Biochemist: A glutamate on one of the target's helices faces both an arginine and a lysine of the binder. The target is a tail protein from a viral metagenome, with this sequence: MSFDKKQITDFTERILKRSGMYSHEALDQMLKTLAQESHFGTYLYQRGGGPAKGPWQVEVGNEKDIWKNYLTGQSELVAAIKEITGVTGPNPDALEGDLRYNLIMARITYRRKRPRLPPVGATIEQAHYWKKHYNTFAGKGTIEEFIANSKKYLGV

The starting binder is a 68-residue minibinder: STEEEFRRVAREVFGGSSESDFEQLMKRLEVKREMGFTDEELLEVLRNGKNWEEFDEVTLEILRRKEQ

Predicted complex (target, then binder):
């Protein structure tokens, strides 16, 4: 069972806007990342254990690094995170259990990267961007999977 | 056969790789075939990808050409 496409699209757009991180490119990338990372919300954590939490599969180590090395210079974003979620520092329970916080941390994973997000609808470029900047070279997900899951859950 | 040719090229390119890496490579090539890659395009990936990152870069270049 996965998220309803319309509801999660509306939710994602709303949270991205509230946090000041919205763009059409960000919305499209985040929905496809959701499709890849948890089969559009089918699961909240890795089977058999592991550090990735929530439907966007943000790793607790990545969360800690974001707070230590990115958010210290982002007072507006920190204030938005607190306003939206109540979270003021690394919180793995919220990473798994608060969909808003999971999405925000997933979005920041991309936002801290220098290259601009690919254009809306550019699934091939988006798969490559995800592999380089989100899943990374060491991760086990593949660009082929990202493309297939985007088609399966979003129709693209 | 085409599969024997792919296995020979894959061993040459990824020589010294574990059997698990080789099986993963062959599985990924089959997924690419299902995505519409021709045998020539699959060989292009094998000839020009010296590691997994380059493998992905060549795959993307071919996909871009197919959109044209």
């Amino acid at each position: 069972m996965s998220f309803d496409k319309k509801q999660i699209t509306d939710f994602t757009e709303r949270i991205l806007k509230r946090s000041g991180m919205y763009s059409h490119e960000a919305l499209d990338q985040m929905l496809k990342t959701l499709a890849q990372e948890s089969h559009f919300g089918t699961y909240l954590y890795q089977r058999g254990g592991g550090p990735a939490k929530g439907p966007w599969q943000v790793e607790v180590g990545n969360e800690k690094d974001i707070w230590k090395n990115y958010l210290t210079g982002q007072s507006e974003l920190v204030a938005a995170i607190k306003e939206i979620t109540g979270v003021t520092g690394p919180n793995p329970d919220a990473l798994e259990g608060d969909l808003r916080y999971n999405l925000i941390m997933a979005r920041i994973t991309y936002r801290r990267k220098r290259p601009r997000l690919p254009p809306v609808g550019a699934t091939i470029e988006q798969a490559h961007y995800w592999k380089k900047h989100y899943n990374t070279f060491a991760g086990k997900g593949t660009i082929e999977e990202f493309i297939a899951n985007s088609k399966k859950y979003l129709g693209v | 056969s085409t599969e024997e040719e792919f296995r020979r090229v894959a061993r040459e390119v990824f020589g010294g790789s574990s059997e698990s890496d080789f099986e993963q490579l062959m599985k990924r090539l089959e997924v690419k075939r299902e995505m519409g890659f021709t045998d020539e395009e699959l060989l292009e990936v094998l000839r020009n990808g010296k590691n997994w990152e380059e493998f992905d870069e060549v795959t993307l270049e071919i996909l871009r050409r197919k959109e044209q």

Structural biologist: That glutamate is the target's Glu144, and the binder meets the site through helices 2 and 4. All structures and binding effects here are computed, not measured. Each variant is compared with the template, the best design so far.

Biochemist: The binder's Asp56 touches the target's Ile143 and lies near the like-charged Glu144. Say we introduce D56Y: predicted gain, loss, or no real change?

Structural biologist: No real change, though the complex is too uncertain to place the tyrosine. We keep aspartate.

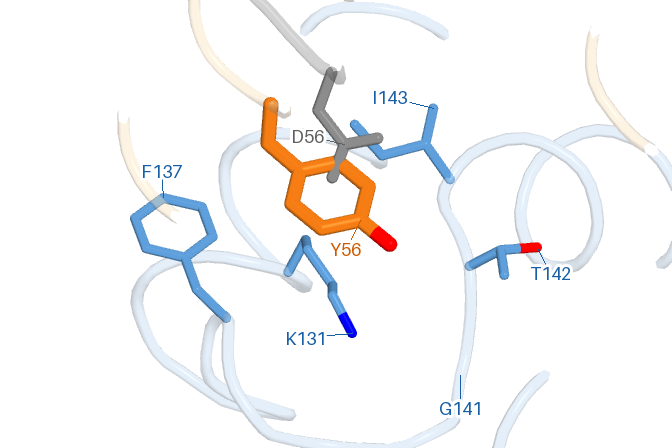
D56Y near the target's Lys131 and Ile143, with the old side chain gray, the new one orange and target residues blue. The close-ups each come from a single predicted structure, whose polar contacts are dashed; some don't hold up in repeat predictions, and the text doesn't count them.

Biochemist: Our Leu60 rests against the target's Ile124, His128 and Ile143. Your verdict on L60H?

Structural biologist: A predicted hindrance, with no reliable binding arrangement. A polar ring probably suits those isoleucines poorly.

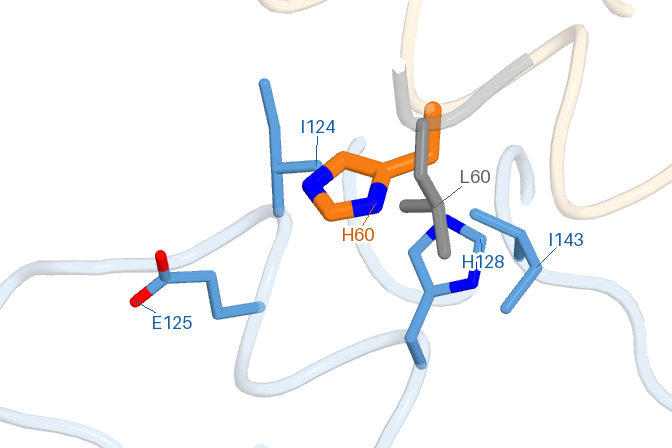
L60H beside the target's Ile124, His128 and Ile143.

Biochemist: Our Glu57 only grazes the target's His128. Does D56F/E57A, which also replaces the aspartate against Ile143, gain or lose affinity?

Structural biologist: It loses predicted affinity. The placement is uncertain, and neither mutation can be singled out.

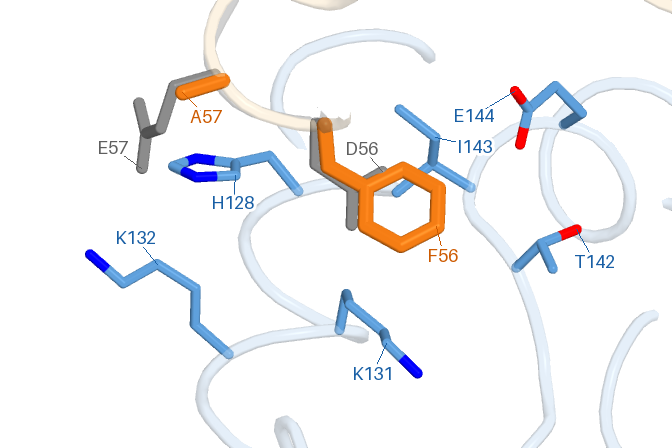
D56F/E57A laid onto the template's pose, near the target's His128 and Ile143.

Biochemist: Our Phe55 brushes Glu144, and our Arg64 forms a salt bridge with the target's Glu125. Is binding preserved in F55Y/R64L?

Structural biologist: No, it's predicted to be reduced, without a dependable pose. Leucine cannot keep the salt bridge, but the tyrosine may also matter.

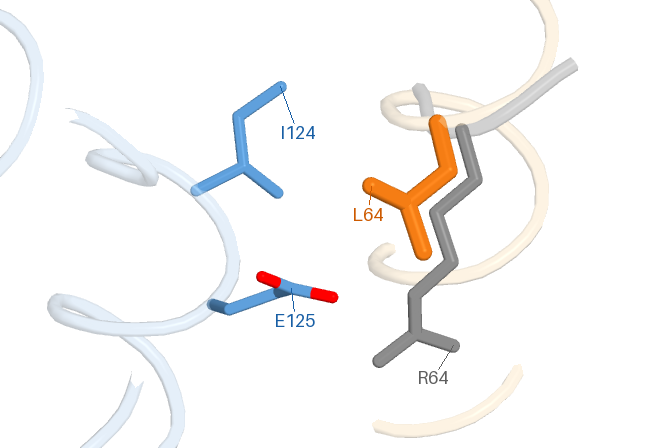
R64L beside the target's Ile124 and Glu125.

Biochemist: Our Arg28 and Lys32 both pair with Glu144, and Arg28 also touches the target's Thr142. How does R28N/K32Y fare?

Structural biologist: Worse in the prediction, and its docking is unclear. Removing both positive charges may leave Glu144 poorly compensated.

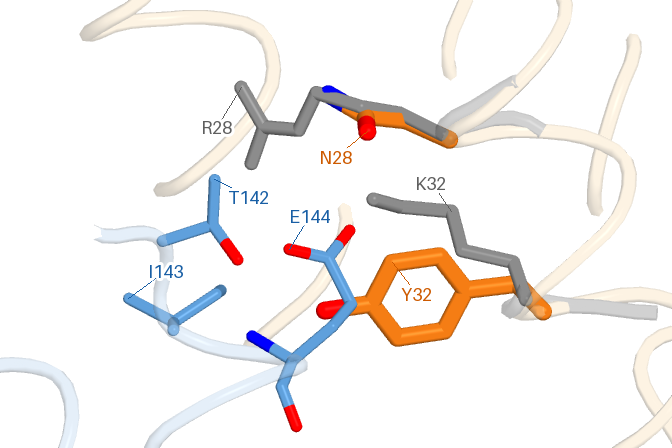
R28N/K32Y laid onto the template's pose, near the target's Thr142 and Glu144.

Biochemist: Our Trp52 has no lasting contact with the target. Say we make W52F: gain or loss?

Structural biologist: A predicted loss, with no trustworthy pose. The contacts don't explain it.

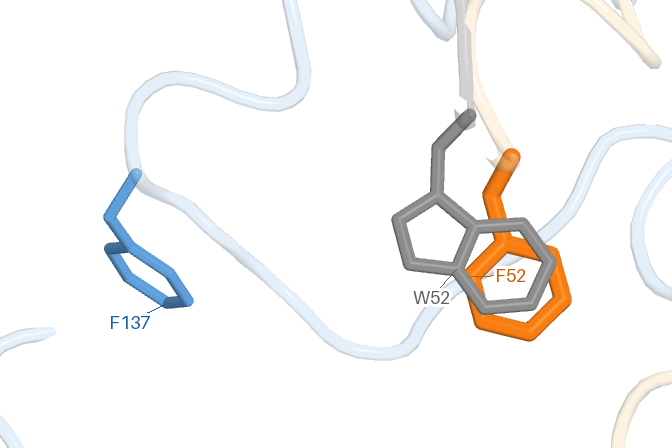
W52F with the target's Phe137.

Biochemist: Is R28H, replacing the arginine against Thr142 and Glu144, a help or a hindrance?

Structural biologist: A computed hindrance, and the complex is poorly defined. Histidine is shorter and mostly neutral, so it probably cannot sustain the salt bridge.

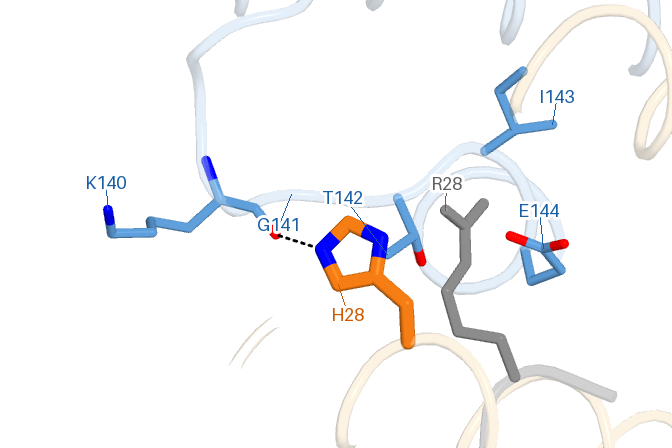
R28H near the target's Thr142 and Glu144.

Biochemist: K32L replaces the lysine paired with Glu144. Does affinity rise or fall?

Structural biologist: Predicted affinity rises greatly, and this becomes the template. Leu32 still lies against Glu144, without a salt bridge, and our Asp56 is no longer close to that like charge. Perhaps leucine fits the glutamate's hydrocarbon stem better, while Arg28 supplies the countercharge.

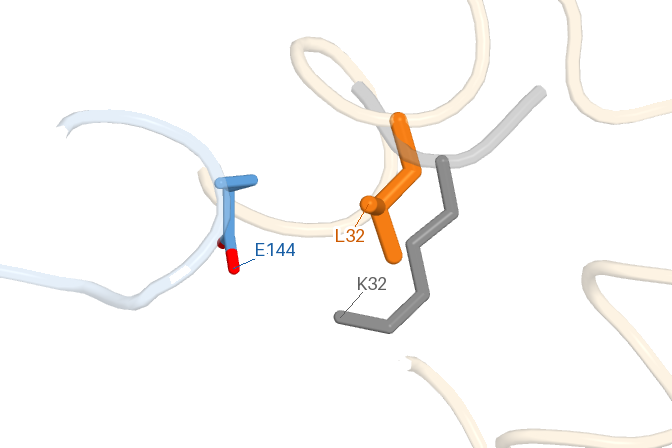
K32L beside the target's Glu144.

Biochemist: Both Arg28 and the new Leu32 contact Glu144. Is binding preserved in R28M/L32F?

Structural biologist: No, it's sharply reduced in the prediction, with no convincing arrangement. The missing charge, the bulkier ring or both could be responsible.

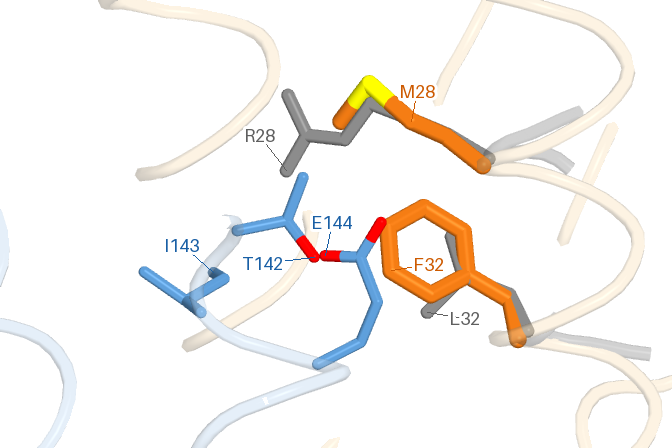
R28M/L32F laid onto the template's pose, near the target's Thr142 and Glu144.

Biochemist: Our Asp56 touches Ile143, and our Leu63 touches Ile124. How does D56E/L63V fare?

Structural biologist: Far worse by computation, and its position is unresolved. A longer acid might approach Glu144, and valine might fall short of Ile124, but the effects can't be separated.

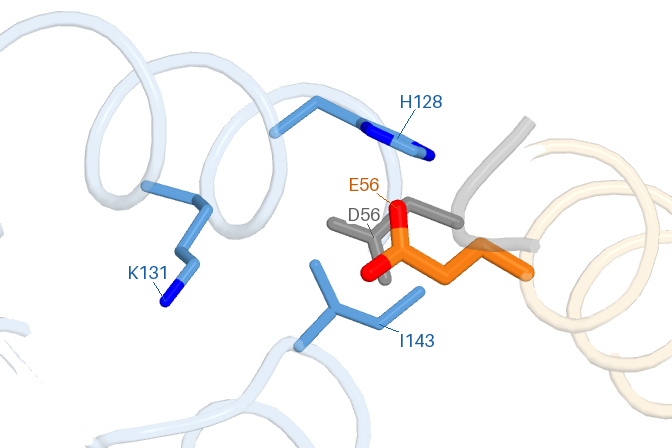
D56E near the target's His128, Lys131 and Ile143.

Biochemist: Say R64E reverses the charge that pairs with Glu125. Gain or loss?

Structural biologist: A large predicted loss. The binder docks differently, with Glu64 near the like-charged Glu144. Repulsion from Glu125 plausibly disfavors the original arrangement.

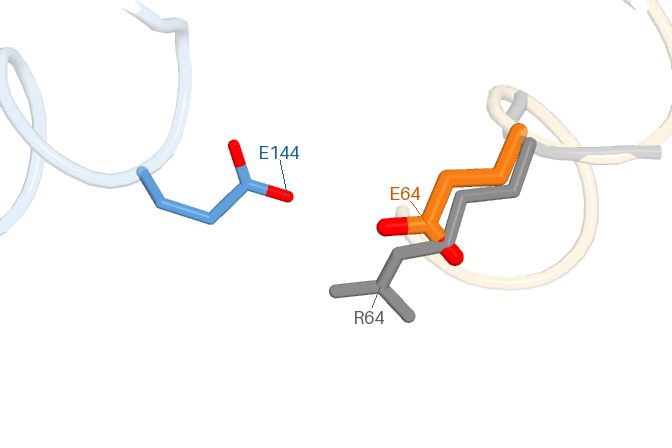
R64E near the target's Glu144, with the old binder laid onto the new pose.

Biochemist: Your verdict on L32P/E57A, changing the leucine against Glu144 and the glutamate skimming His128?

Structural biologist: A major predicted hindrance, without a credible pose. Proline probably disturbs helix 2, although E57A may contribute.

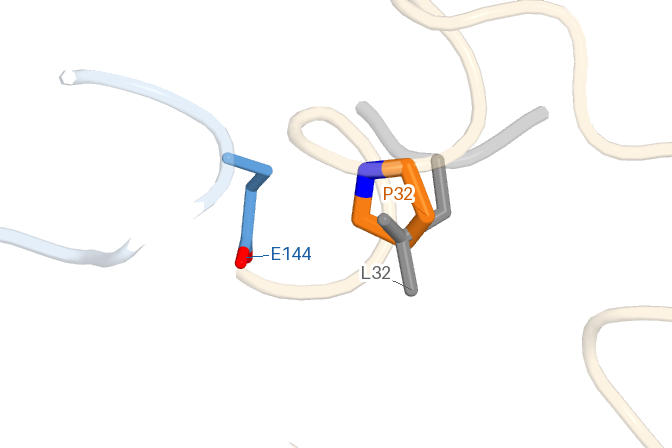
L32P laid onto the template's pose, beside the target's Glu144.

Biochemist: R28A trims the side chain that meets Thr142 and Glu144. Does it gain or lose affinity?

Structural biologist: It loses a great deal of predicted affinity, and the docking becomes uncertain. Like histidine, alanine lacks arginine's reach and dependable charge, which suggests those matter here.

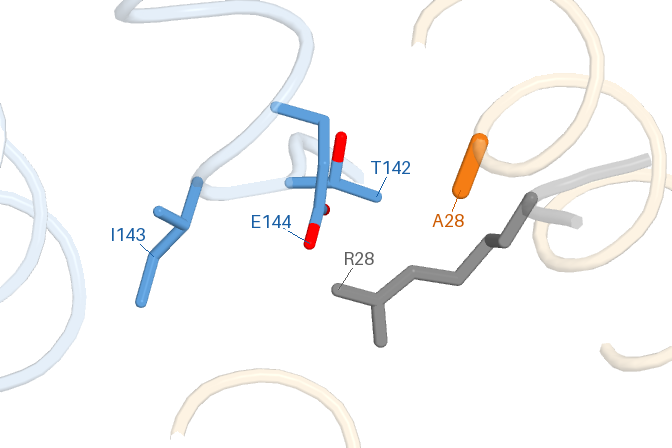
R28A near the target's Thr142 and Glu144.

Biochemist: L60V shortens the leucine against Ile124, His128 and Ile143. Is binding preserved?

Structural biologist: Preserved and improved, the prediction says, so this is the new template. Val60 keeps the same partners, while our Thr59 loses touch with Ile143. Given the histidine result, a compact nonpolar group seems to fit best.

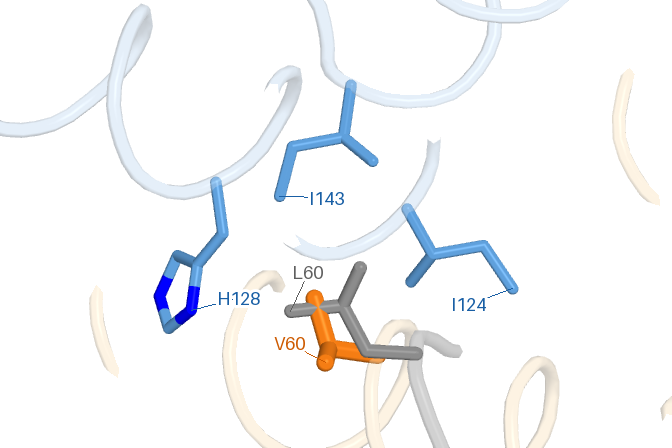
L60V beside the target's Ile124, His128 and Ile143.

Biochemist: Our Met35 lies against Glu144, and Leu63 against Ile124. How does M35Y/L63W fare?

Structural biologist: Far worse in the prediction. The binder shifts, and Tyr35 meets the target's His128 and Tyr129. Trp63 contacts Ile124, Glu125 and His128, hydrogen-bonding to the histidine, but Leu32 leaves Glu144. Together, the larger rings may force a poorer fit despite the new contacts.

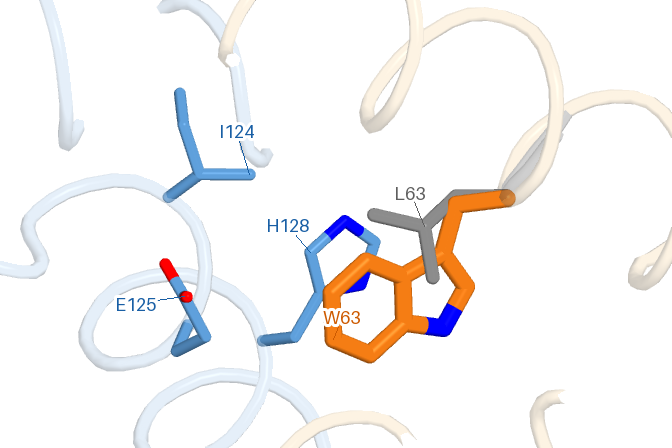
L63W near the target's Ile124, Glu125 and His128, with the old binder laid onto the new pose.

Biochemist: Our Val31 also touches Glu144. Say we introduce V31K: gain or loss?

Structural biologist: No real predicted change, so valine stays. Lys31 contacts Glu144 without forming a salt bridge, which may be why its charge adds nothing.

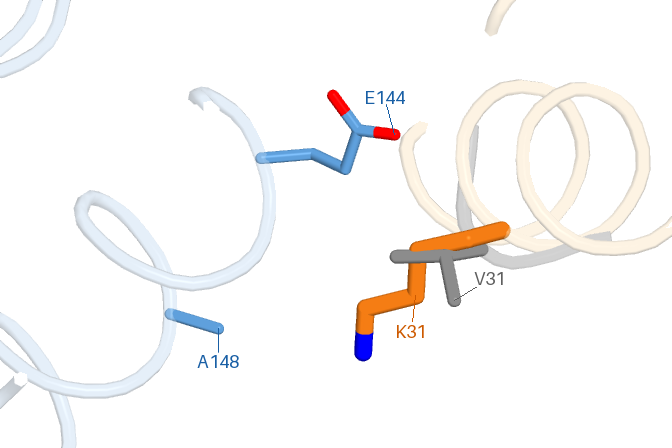
V31K near the target's Glu144 and Ala148.

Biochemist: Our Phe6, in helix 1, makes no consistent target contact, and our Gln24, in helix 2, just grazes the target's Lys140. Is F6I/Q24F a help or a hindrance?

Structural biologist: A predicted help, and both mutations are kept. Ile6 still has no steady partner on the target, while Phe24 settles against Lys140 and Thr142 in a loop. Covering their hydrocarbon portions could explain the gain, but an effect of Ile6 within the binder can't be excluded.

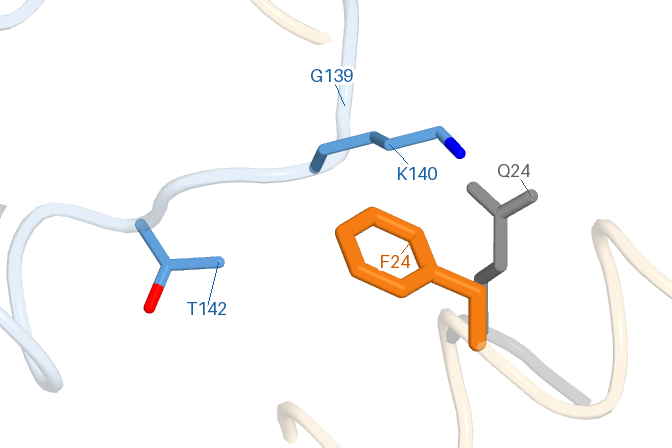
Q24F beside the target's Gly139, Lys140 and Thr142.

Biochemist: Which design comes out best overall?

Structural biologist: F6I/Q24F/K32L/L60V, which has a confidently modelled interface and is predicted to bind far better than the start: STEEEIRRVAREVFGGSSESDFEFLMKRLEVLREMGFTDEELLEVLRNGKNWEEFDEVTVEILRRKEQ

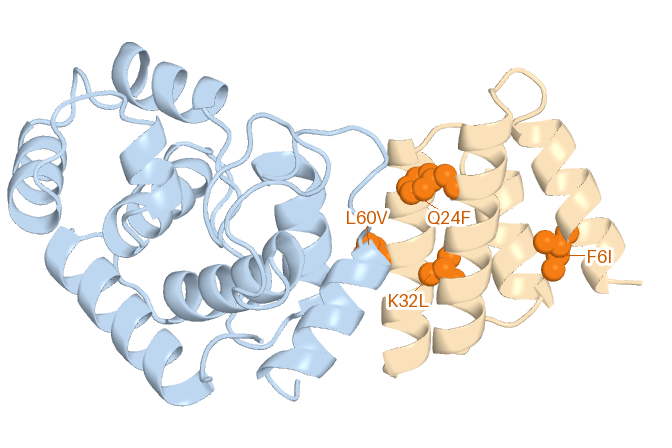
The final complex, with the target pale blue, the binder pale orange and side chains that differ from the start as orange spheres.

Biochemist: So what does this target want from a binder?

Structural biologist: The predictions favor nonpolar contacts flanked by well-placed positive charges. On the binder's helix 2, they favor Arg28 for Thr142 and Glu144, with leucine rather than lysine at 32. Val31 and Met35 also meet Glu144, the methionine reaching the target's Ile147 too, and position 31 tolerates lysine. Phe24 covers the Lys140 loop, though it is only tested alongside Ile6.

On helix 4, they favor a small nonpolar Val60 against Ile124 and His128, and Arg64 paired with Glu125. Leu63 and Glu67 lie against Ile124, and Asp56 against Ile143.

They disfavor shortening Arg28, histidine at 60, an acid at 64 and phenylalanine in place of Trp52. Proline at 32 and large rings at 35 and 63 also look risky, though that evidence comes only from combined mutations.